Client: The chemical problem is to cover a helical protein surface where greasy side chains lie among charged and polar ones, without stranding a polar group away from water. The target is the ribosomal processing cysteine protease Prp from Proteinivoraceae, and the binder is an 88-residue miniprotein.

Target sequence: MVKVSFKKEKENYVGYEIVGHSGYSQHGEDIVCAAISALAQTTLLGIKKLVTEDLTYDVRSGYLKVTYPKKLTEKQRADVNLLTEAMFLGLREIEKQYEKYLKVSIVSI

Starting binder: MSEEEEEEEEELIEEAKKLLRLAAEQQLKMREMLLENMEDPEKVREFIELMNEVMFFAYMKIAKALGIKKGELPELEEVFEEIMERFR

Modelled complex:
Amino acid sequence: MVKVSFKKEKENYVGYEIVGHSGYSQHGEDIVCAAISALAQTTLLGIKKLVTEDLTYDVRSGYLKVTYPKKLTEKQRADVNLLTEAMFLGLREIEKQYEKYLKVSIVSI
Amino acid sequence: MSEEEEEEEEELIEEAKKLLRLAAEQQLKMREMLLENMEDPEKVREFIELMNEVMFFAYMKIAKALGIKKGELPELEEVFEEIMERFR
């Protein structure tokens, strides 16, 4: 099972974390992991390319953590929120059909 | 190869097609959100090109997970080509 958590401070996303994405998965879990990775990579690369290169990420086998900068302009914050919300909504649609393989949550700080 | 193994493989292929379409739908929704809300059309266009590359990598990862080489499964390739037409 892959668990994706989005960290939110009030209305602003501050990052996301993906746990349980491993190479030991059965074929069914591997194809779901590919779809999750597509949305997660799109969001990470989109923020880096379109908004700011000043984000931090930690990538390991079965683990990805992305942390957004604390200092963002109002425009950068709106753009980060937009990209992250799109990722959340997309993963929630996948979760609806693949509940055995994916759990999506928002954690308020 | 047993009948059980053939049926399991066919189910995985059908799930892979569903997942590719579902992921593509979410990418298209993200594209719409960006076009409606971001102010820089050049940056949005560059991002759309990036989304196309990510979808290609998603397809390659799914094919690899199924243990197939490019071009060995016309059904999956057909779905991917359908998706890429929608992304144009």

Consultant: Every structure and binding effect here comes from computation, not measurement. Each mutant is built on the best design so far and compared with it. When replacements come together, their individual roles can only be inferred.

Client: After E15D, K43R, L50Y and L66F, is the binder predicted to bind more or less avidly?

Consultant: Far less avidly, the prediction suggests. Originally, binder E15 hydrogen-bonds to target Y98, while binder K43 and L50 rest against target L50 and L45, respectively. The mutant cannot be placed reliably, so contacts cannot identify the cause.

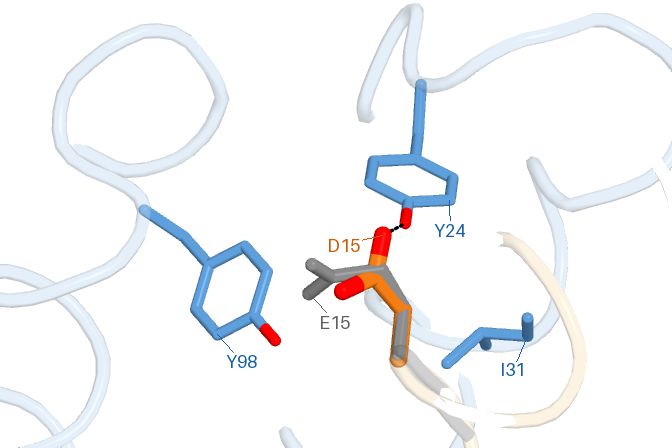
Binder replacement E15D beside target Y24, I31 and Y98, with the old side chain gray, the new one orange and target residues blue. Throughout, dashed lines are the polar contacts of just the one model drawn; a bond that most other predictions lack is treated as absent in the text.

Client: True or false: A16P, K18L, Q27A and F47L strengthen predicted binding.

Consultant: False; predicted binding gets much weaker, and no trustworthy complex emerges. Alanine cannot keep binder Q27's hydrogen bond to target T42, and leucine removes the ring that covers target T42, G46, L50 and L83. Proline may also disrupt the binder's first helix.

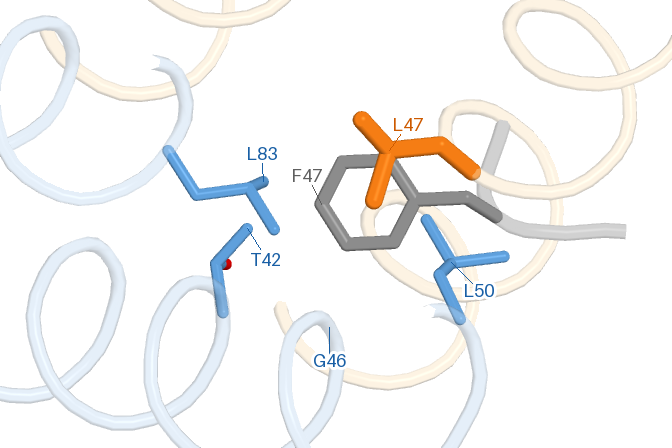
F47L near target T42, G46, L50 and L83, with the mutant laid onto the earlier design's pose.

Client: With L50D and K61R, is modelled binding tightened or loosened?

Consultant: Greatly tightened, by the look of the prediction, and both carry forward. On the second helix, binder position 50 trades a greasy contact with target L45 for a salt bridge to target K49. Binder R61 keeps lysine's contact with target A34 and adds a hydrogen bond to target S37. Either polar pairing could account for the gain.

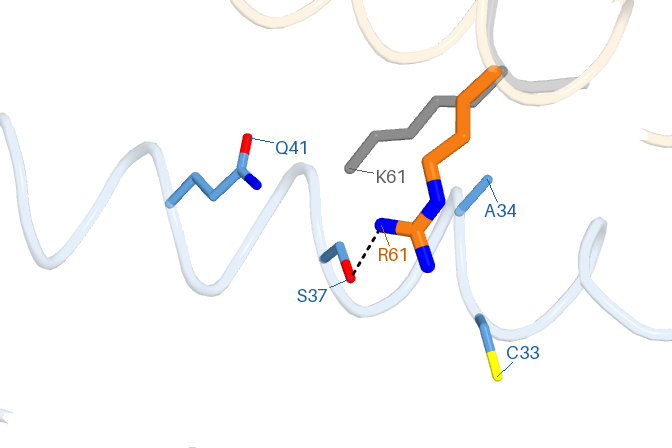
K61R with target C33, A34, S37 and Q41.

Client: Is the mutant with E15D and Q27M worth pursuing for binding?

Consultant: Yes, it is predicted to bind better, and both replacements stay. The shorter binder D15 retains the hydrogen bond to target Y98 and also nestles against it. Binder M27 gives up glutamine's hydrogen bond to target T42 and only grazes target A38, L39 and T42, so its contacts show no obvious benefit.

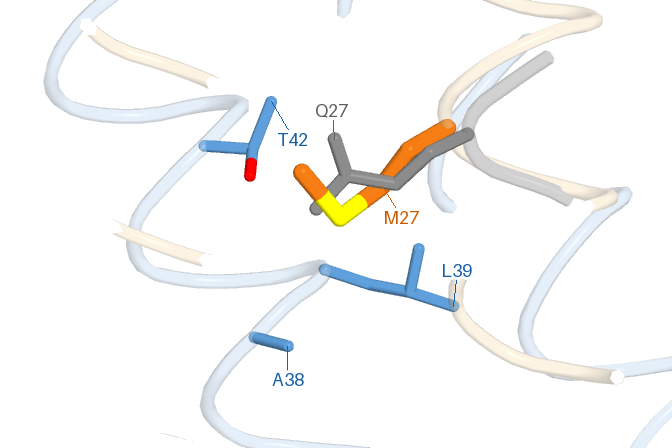
Q27M with target A38, L39 and T42.

Client: Are D15N and L22Q expected to be affinity-enhancing or affinity-reducing?

Consultant: Expected to be strongly reducing. Binder N15 still lies against target Y98 but loses the hydrogen bond. Binder L22 sits on target I94, whereas glutamine only skims that area, plausibly leaving a hydrophobic patch poorly covered.

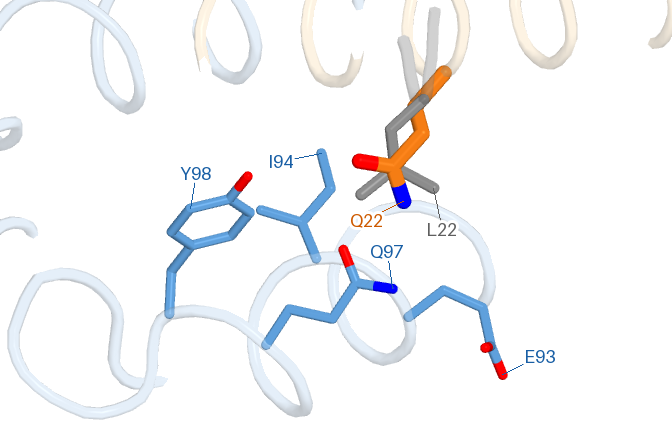
L22Q with target E93, I94, Q97 and Y98.

Client: In your view, are D15A and N37M a gain or a loss for binding?

Consultant: Seemingly a large loss, as computed. Binder A15 has no side-chain oxygen for bonding to target Y98 and hardly reaches it. At the end of the first helix, binder position 37 shifts from target L82 to D79, an acid that probably suits methionine poorly.

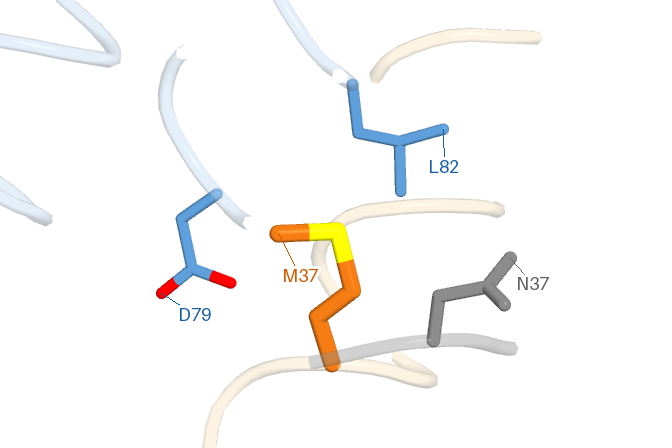
N37M with target D79 and L82.

Client: After L22M, Q26A and M30A, should the binder hold on more or less avidly?

Consultant: Less avidly, according to the prediction. Binder M22 extends beyond target I94 to E93 and Q97, but the alanines thin out the first helix's binding face. Binder position 26 loses target G90 and E93, and position 30 largely withdraws from target T42, L83 and A86.

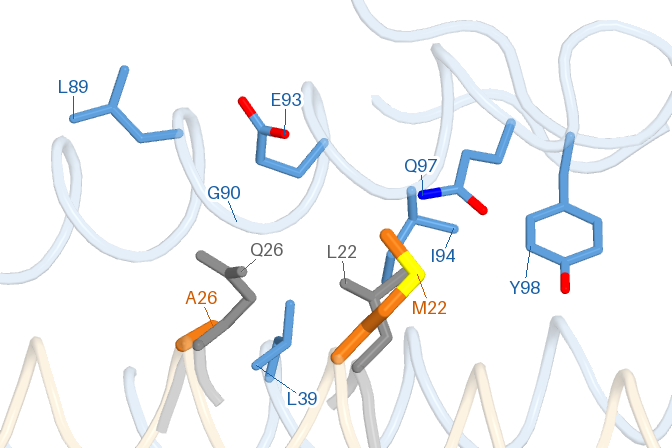
L22M and Q26A with target L39, L89, G90, E93, I94, Q97 and Y98.

Client: True or false: K18L, L34A and V54F strengthen computed binding.

Consultant: False; computed binding is far weaker. Binder position 18 exchanges a hydrogen bond to target Q97 for contact with target Y98, and binder A34 cannot reach target L82 and L83 as leucine does. Binder position 54 moves from target A38 onto Q41, T42 and L45, where a ring may be too bulky.

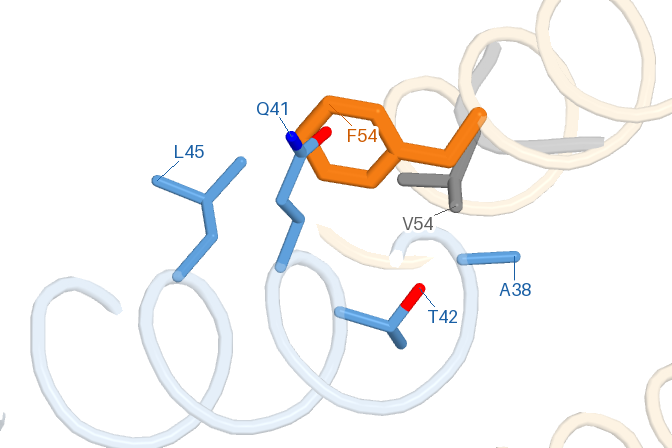
V54F with target A38, Q41, T42 and L45.

Client: With L19I, N37F, K43H and F47L, is predicted binding tightened or loosened?

Consultant: Greatly loosened in the prediction, with no dependable bound arrangement to inspect. Beforehand, binder L19 fits among target I31, V32, A35 and Y98, and binder F47 spans target T42, L45, G46 and L50. Disturbing either cluster is a plausible cause.

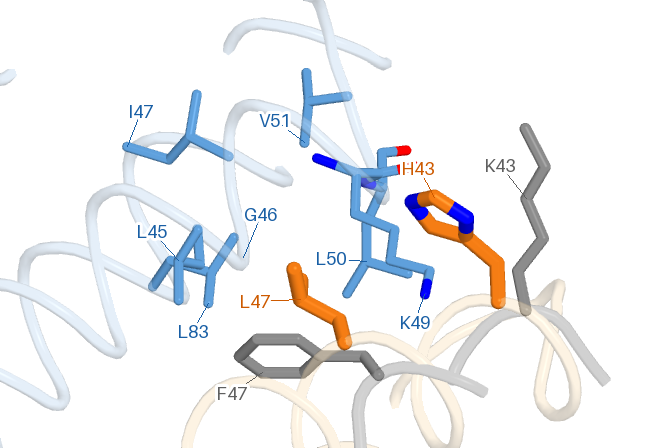
F47L and K43H near target L45, G46, I47, K49, L50, V51 and L83, with the mutant laid onto the earlier design's pose.

Client: Is the mutant with D15E, M33Y, F57Y and A65P worth pursuing?

Consultant: No, it is expected to bind much worse, and its placement is uncertain. The replacements alter binder D15 at target Y98, binder M33 at target L82 and A86, and binder A65 at target D30; binder F57 has no lasting partner. Proline, lacking a backbone NH, may unsettle the second helix.

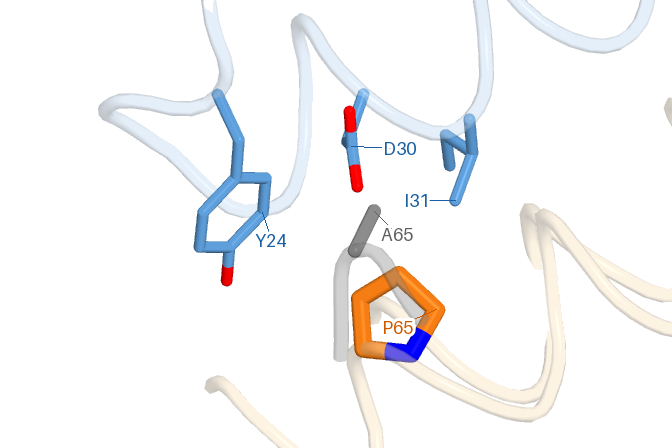
A65P with target Y24, D30 and I31.

Client: Are L19F, K43S and I62V expected to enhance or reduce affinity?

Consultant: Expected to reduce it sharply. Binder F19, although larger than leucine, loses target A35, while binder V62 keeps target I31 but loses A34. Binder D15 also parts from target Y98, perhaps displaced by the new ring. Binder position 43 remains marginal.

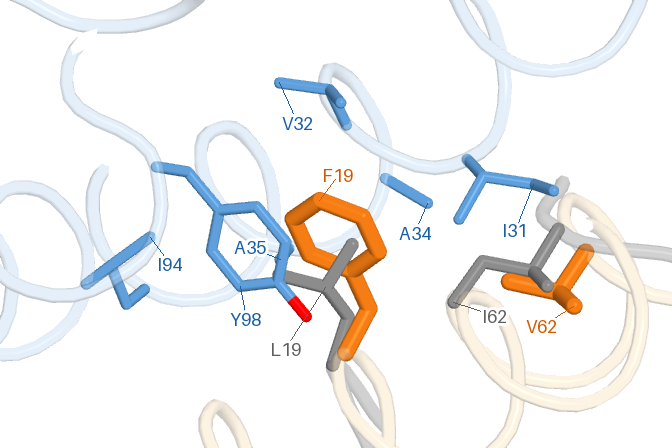
L19F and I62V with target I31, V32, A34, A35, I94 and Y98.

Client: Would you call K18F, F47L and D50I a gain or a loss?

Consultant: A large predicted loss. Binder L47 keeps only target L50 from phenylalanine's broad footprint. Binder I50 touches target L45 and K49 but cannot form the salt bridge, and binder F18 leans on target Q97 and Y98 without lysine's hydrogen bond. The added greasy contact apparently fails to compensate.

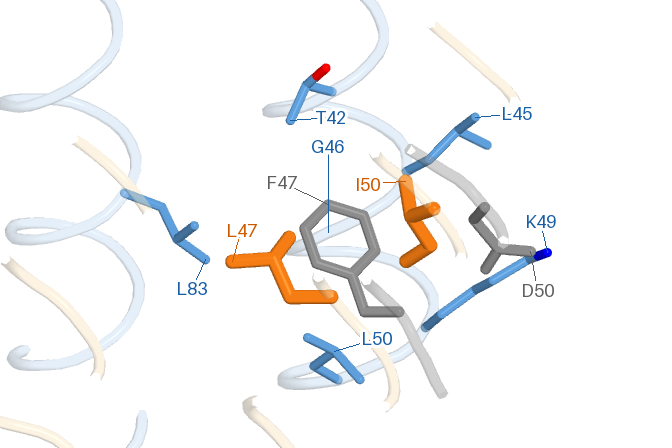
F47L and D50I with target T42, L45, G46, K49, L50 and L83.

Client: After K18R, Q26T and V54I, is modelled binding more or less avid?

Consultant: More avid, as modelled, so this becomes the best design so far. Binder R18's broad guanidinium group can donate several hydrogen bonds, and it now engages target Y98 as well as Q97. Binder T26 keeps target L39 and G90, though not E93. Binder I54 adds target Q41 and T42 while holding A38, which phenylalanine abandons, suggesting that modest growth fits here.

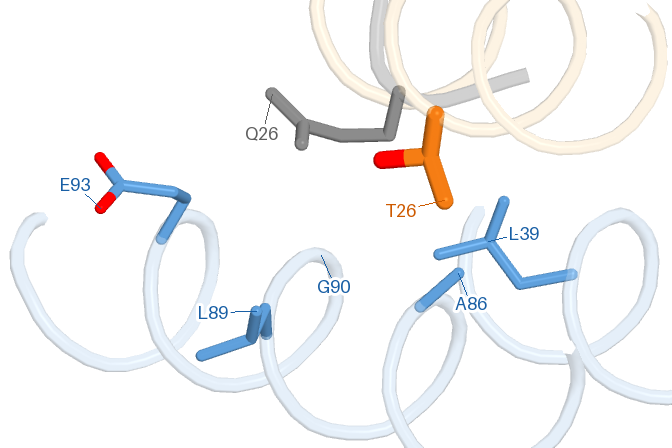
Q26T with target L39, A86, L89, G90 and E93.

Client: True or false: D15E, L19I, K43R and A58G strengthen predicted binding.

Consultant: False; predicted binding falls steeply. Binder I19 loses target A35 and I94, perhaps because branching near the backbone fits poorly. Binder E15's hydrogen bond to target Y98 now involves backbone, and binder R43 leaves target L50 to bond with target K49's backbone. Glycine may also loosen the second helix.

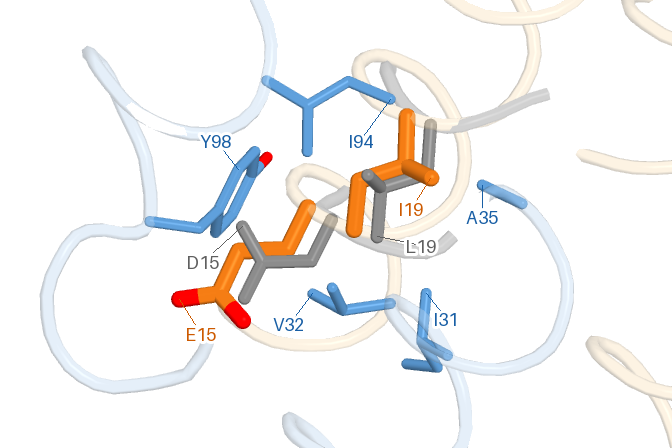
L19I and D15E with target I31, V32, A35, I94 and Y98.

Client: With L22M, E32D, L34A and F47W, is computed binding tightened or loosened?

Consultant: Tightened, by the look of the computation, and all four carry forward. Binder W47 preserves phenylalanine's footprint and adds a hydrogen bond to target T42's backbone, as an indole NH can. Binder M22 keeps target I94 and adds E93. Binder D32 stays off the interface, and binder A34 largely gives up target L50 and L83. Tryptophan is the likeliest contributor, though it is not tested alone.

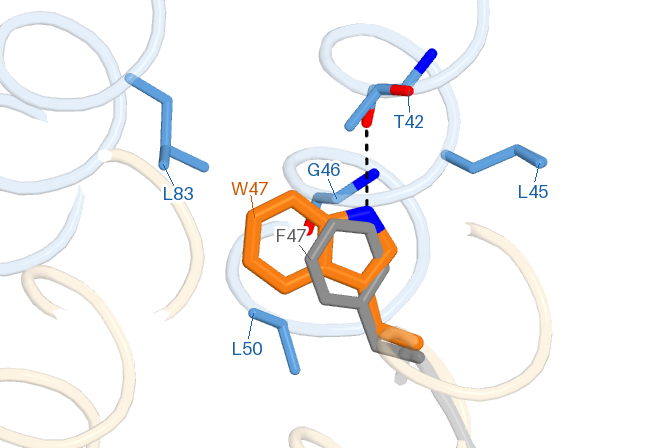
F47W with target T42, L45, G46, L50 and L83.

Client: Is the mutant with L12M, D15N, L19S and E39L worth pursuing?

Consultant: No, its predicted binding is far worse. Binder S19 hydrogen-bonds to target Y98 but vacates the hydrophobic cluster of target I31, V32, A35 and I94, probably the main cost. Binder N15 has a backbone hydrogen bond with target Y98, binder M12 settles against target H27, and binder position 39 still only brushes target K75.

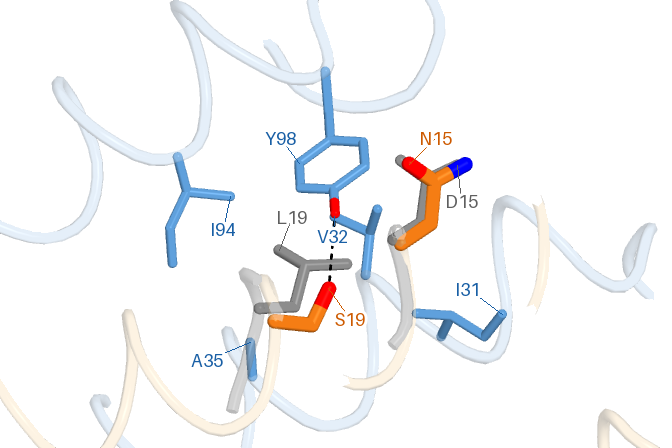
L19S and D15N with target I31, V32, A35, I94 and Y98.

Client: Are D15S, M33L, D50S and A65G expected to be affinity-enhancing or affinity-reducing?

Consultant: Expected to be neither, so they are not kept. Binder S15 maintains hydrogen bonding to target Y98, binder L33 keeps target L82 but loses A86, and binder G65 stays peripheral. Binder S50 loses the salt bridge to target K49, but binder E46 takes it over, which may explain the tolerance.

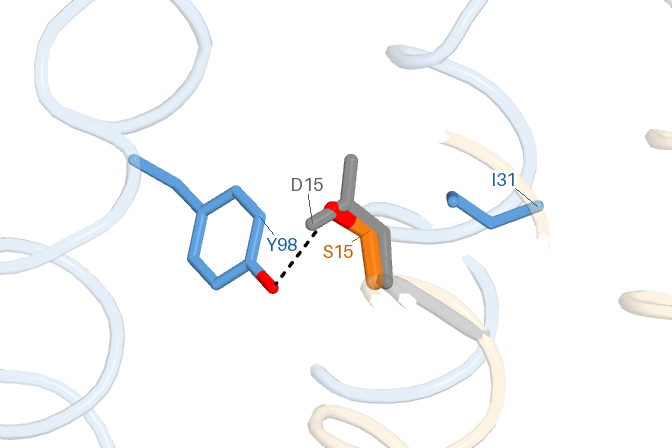
D15S with target I31 and Y98.

Client: Are E10R and V44I a gain or a loss, in your view?

Consultant: Seemingly a wash for predicted binding, and neither is adopted. Binder position 10 has no persistent target contact with either charge, and binder I44 meets target L50 just as valine does.

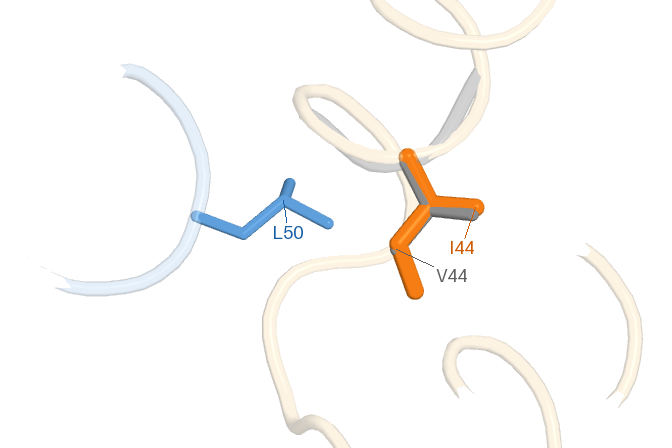
V44I with target L50.

Client: After A23L and A65P, is the binder expected to bind more or less avidly?

Consultant: Less avidly, the prediction suggests. Binder L23 reaches beyond target A35 to A38 and L39, but binder M27 loses target L39 and binder R18 loses target Y98. Binder P65 drops alanine's faint contact with target D30 and I31. Crowding or helix distortion could be responsible.

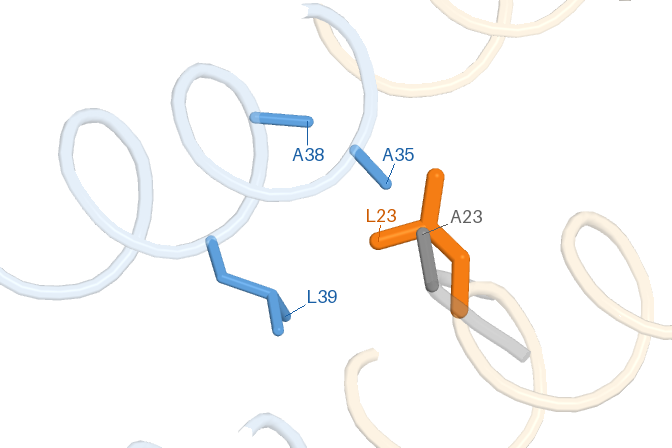
A23L with target A35, A38 and L39.

Client: Which design is best overall?

Consultant: The one carrying E15D, K18R, L22M, Q26T, Q27M, E32D, L34A, F47W, L50D, V54I and K61R. It is predicted to bind far better than the start, with a confidently modelled interface.

Final binder: MSEEEEEEEEELIEDAKRLLRMAAETMLKMRDMALENMEDPEKVREWIEDMNEIMFFAYMRIAKALGIKKGELPELEEVFEEIMERFR

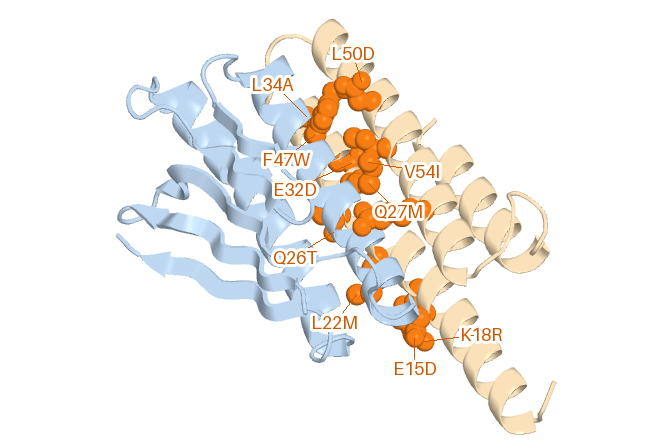
The whole final complex, with the target pale blue, the binder pale orange and side chains that differ from the start as orange spheres.

Client: What does this target want from a binder?

Consultant: The predictions favor two helices presenting well-fitted hydrophobic side chains. On the first, they favor leucine at binder position 19, among target I31, V32, A35, I94 and Y98, and leucine or methionine at binder position 22, against target I94. Binder T26, M27 and M30 continue the cover across target L39, T42, A86 and G90. On the second, they favor an aromatic at binder position 47, apparently best as tryptophan, over target T42, L45, G46 and L50, with a medium branched residue such as isoleucine at binder position 54.

Around that core they favor polar partners: a short hydrogen-bonding side chain, aspartate or serine, at binder position 15 for target Y98, binder R18 for target Q97 and Y98, and binder R61 for target S37. Target K49 suits an acid, supplied from binder position 50 or possibly 46.

They argue against helical prolines, reshaping binder L19, shrinking binder position 47 to leucine, and stripping binder positions 26 and 30 to alanine. Each preference is inferred from combined replacements.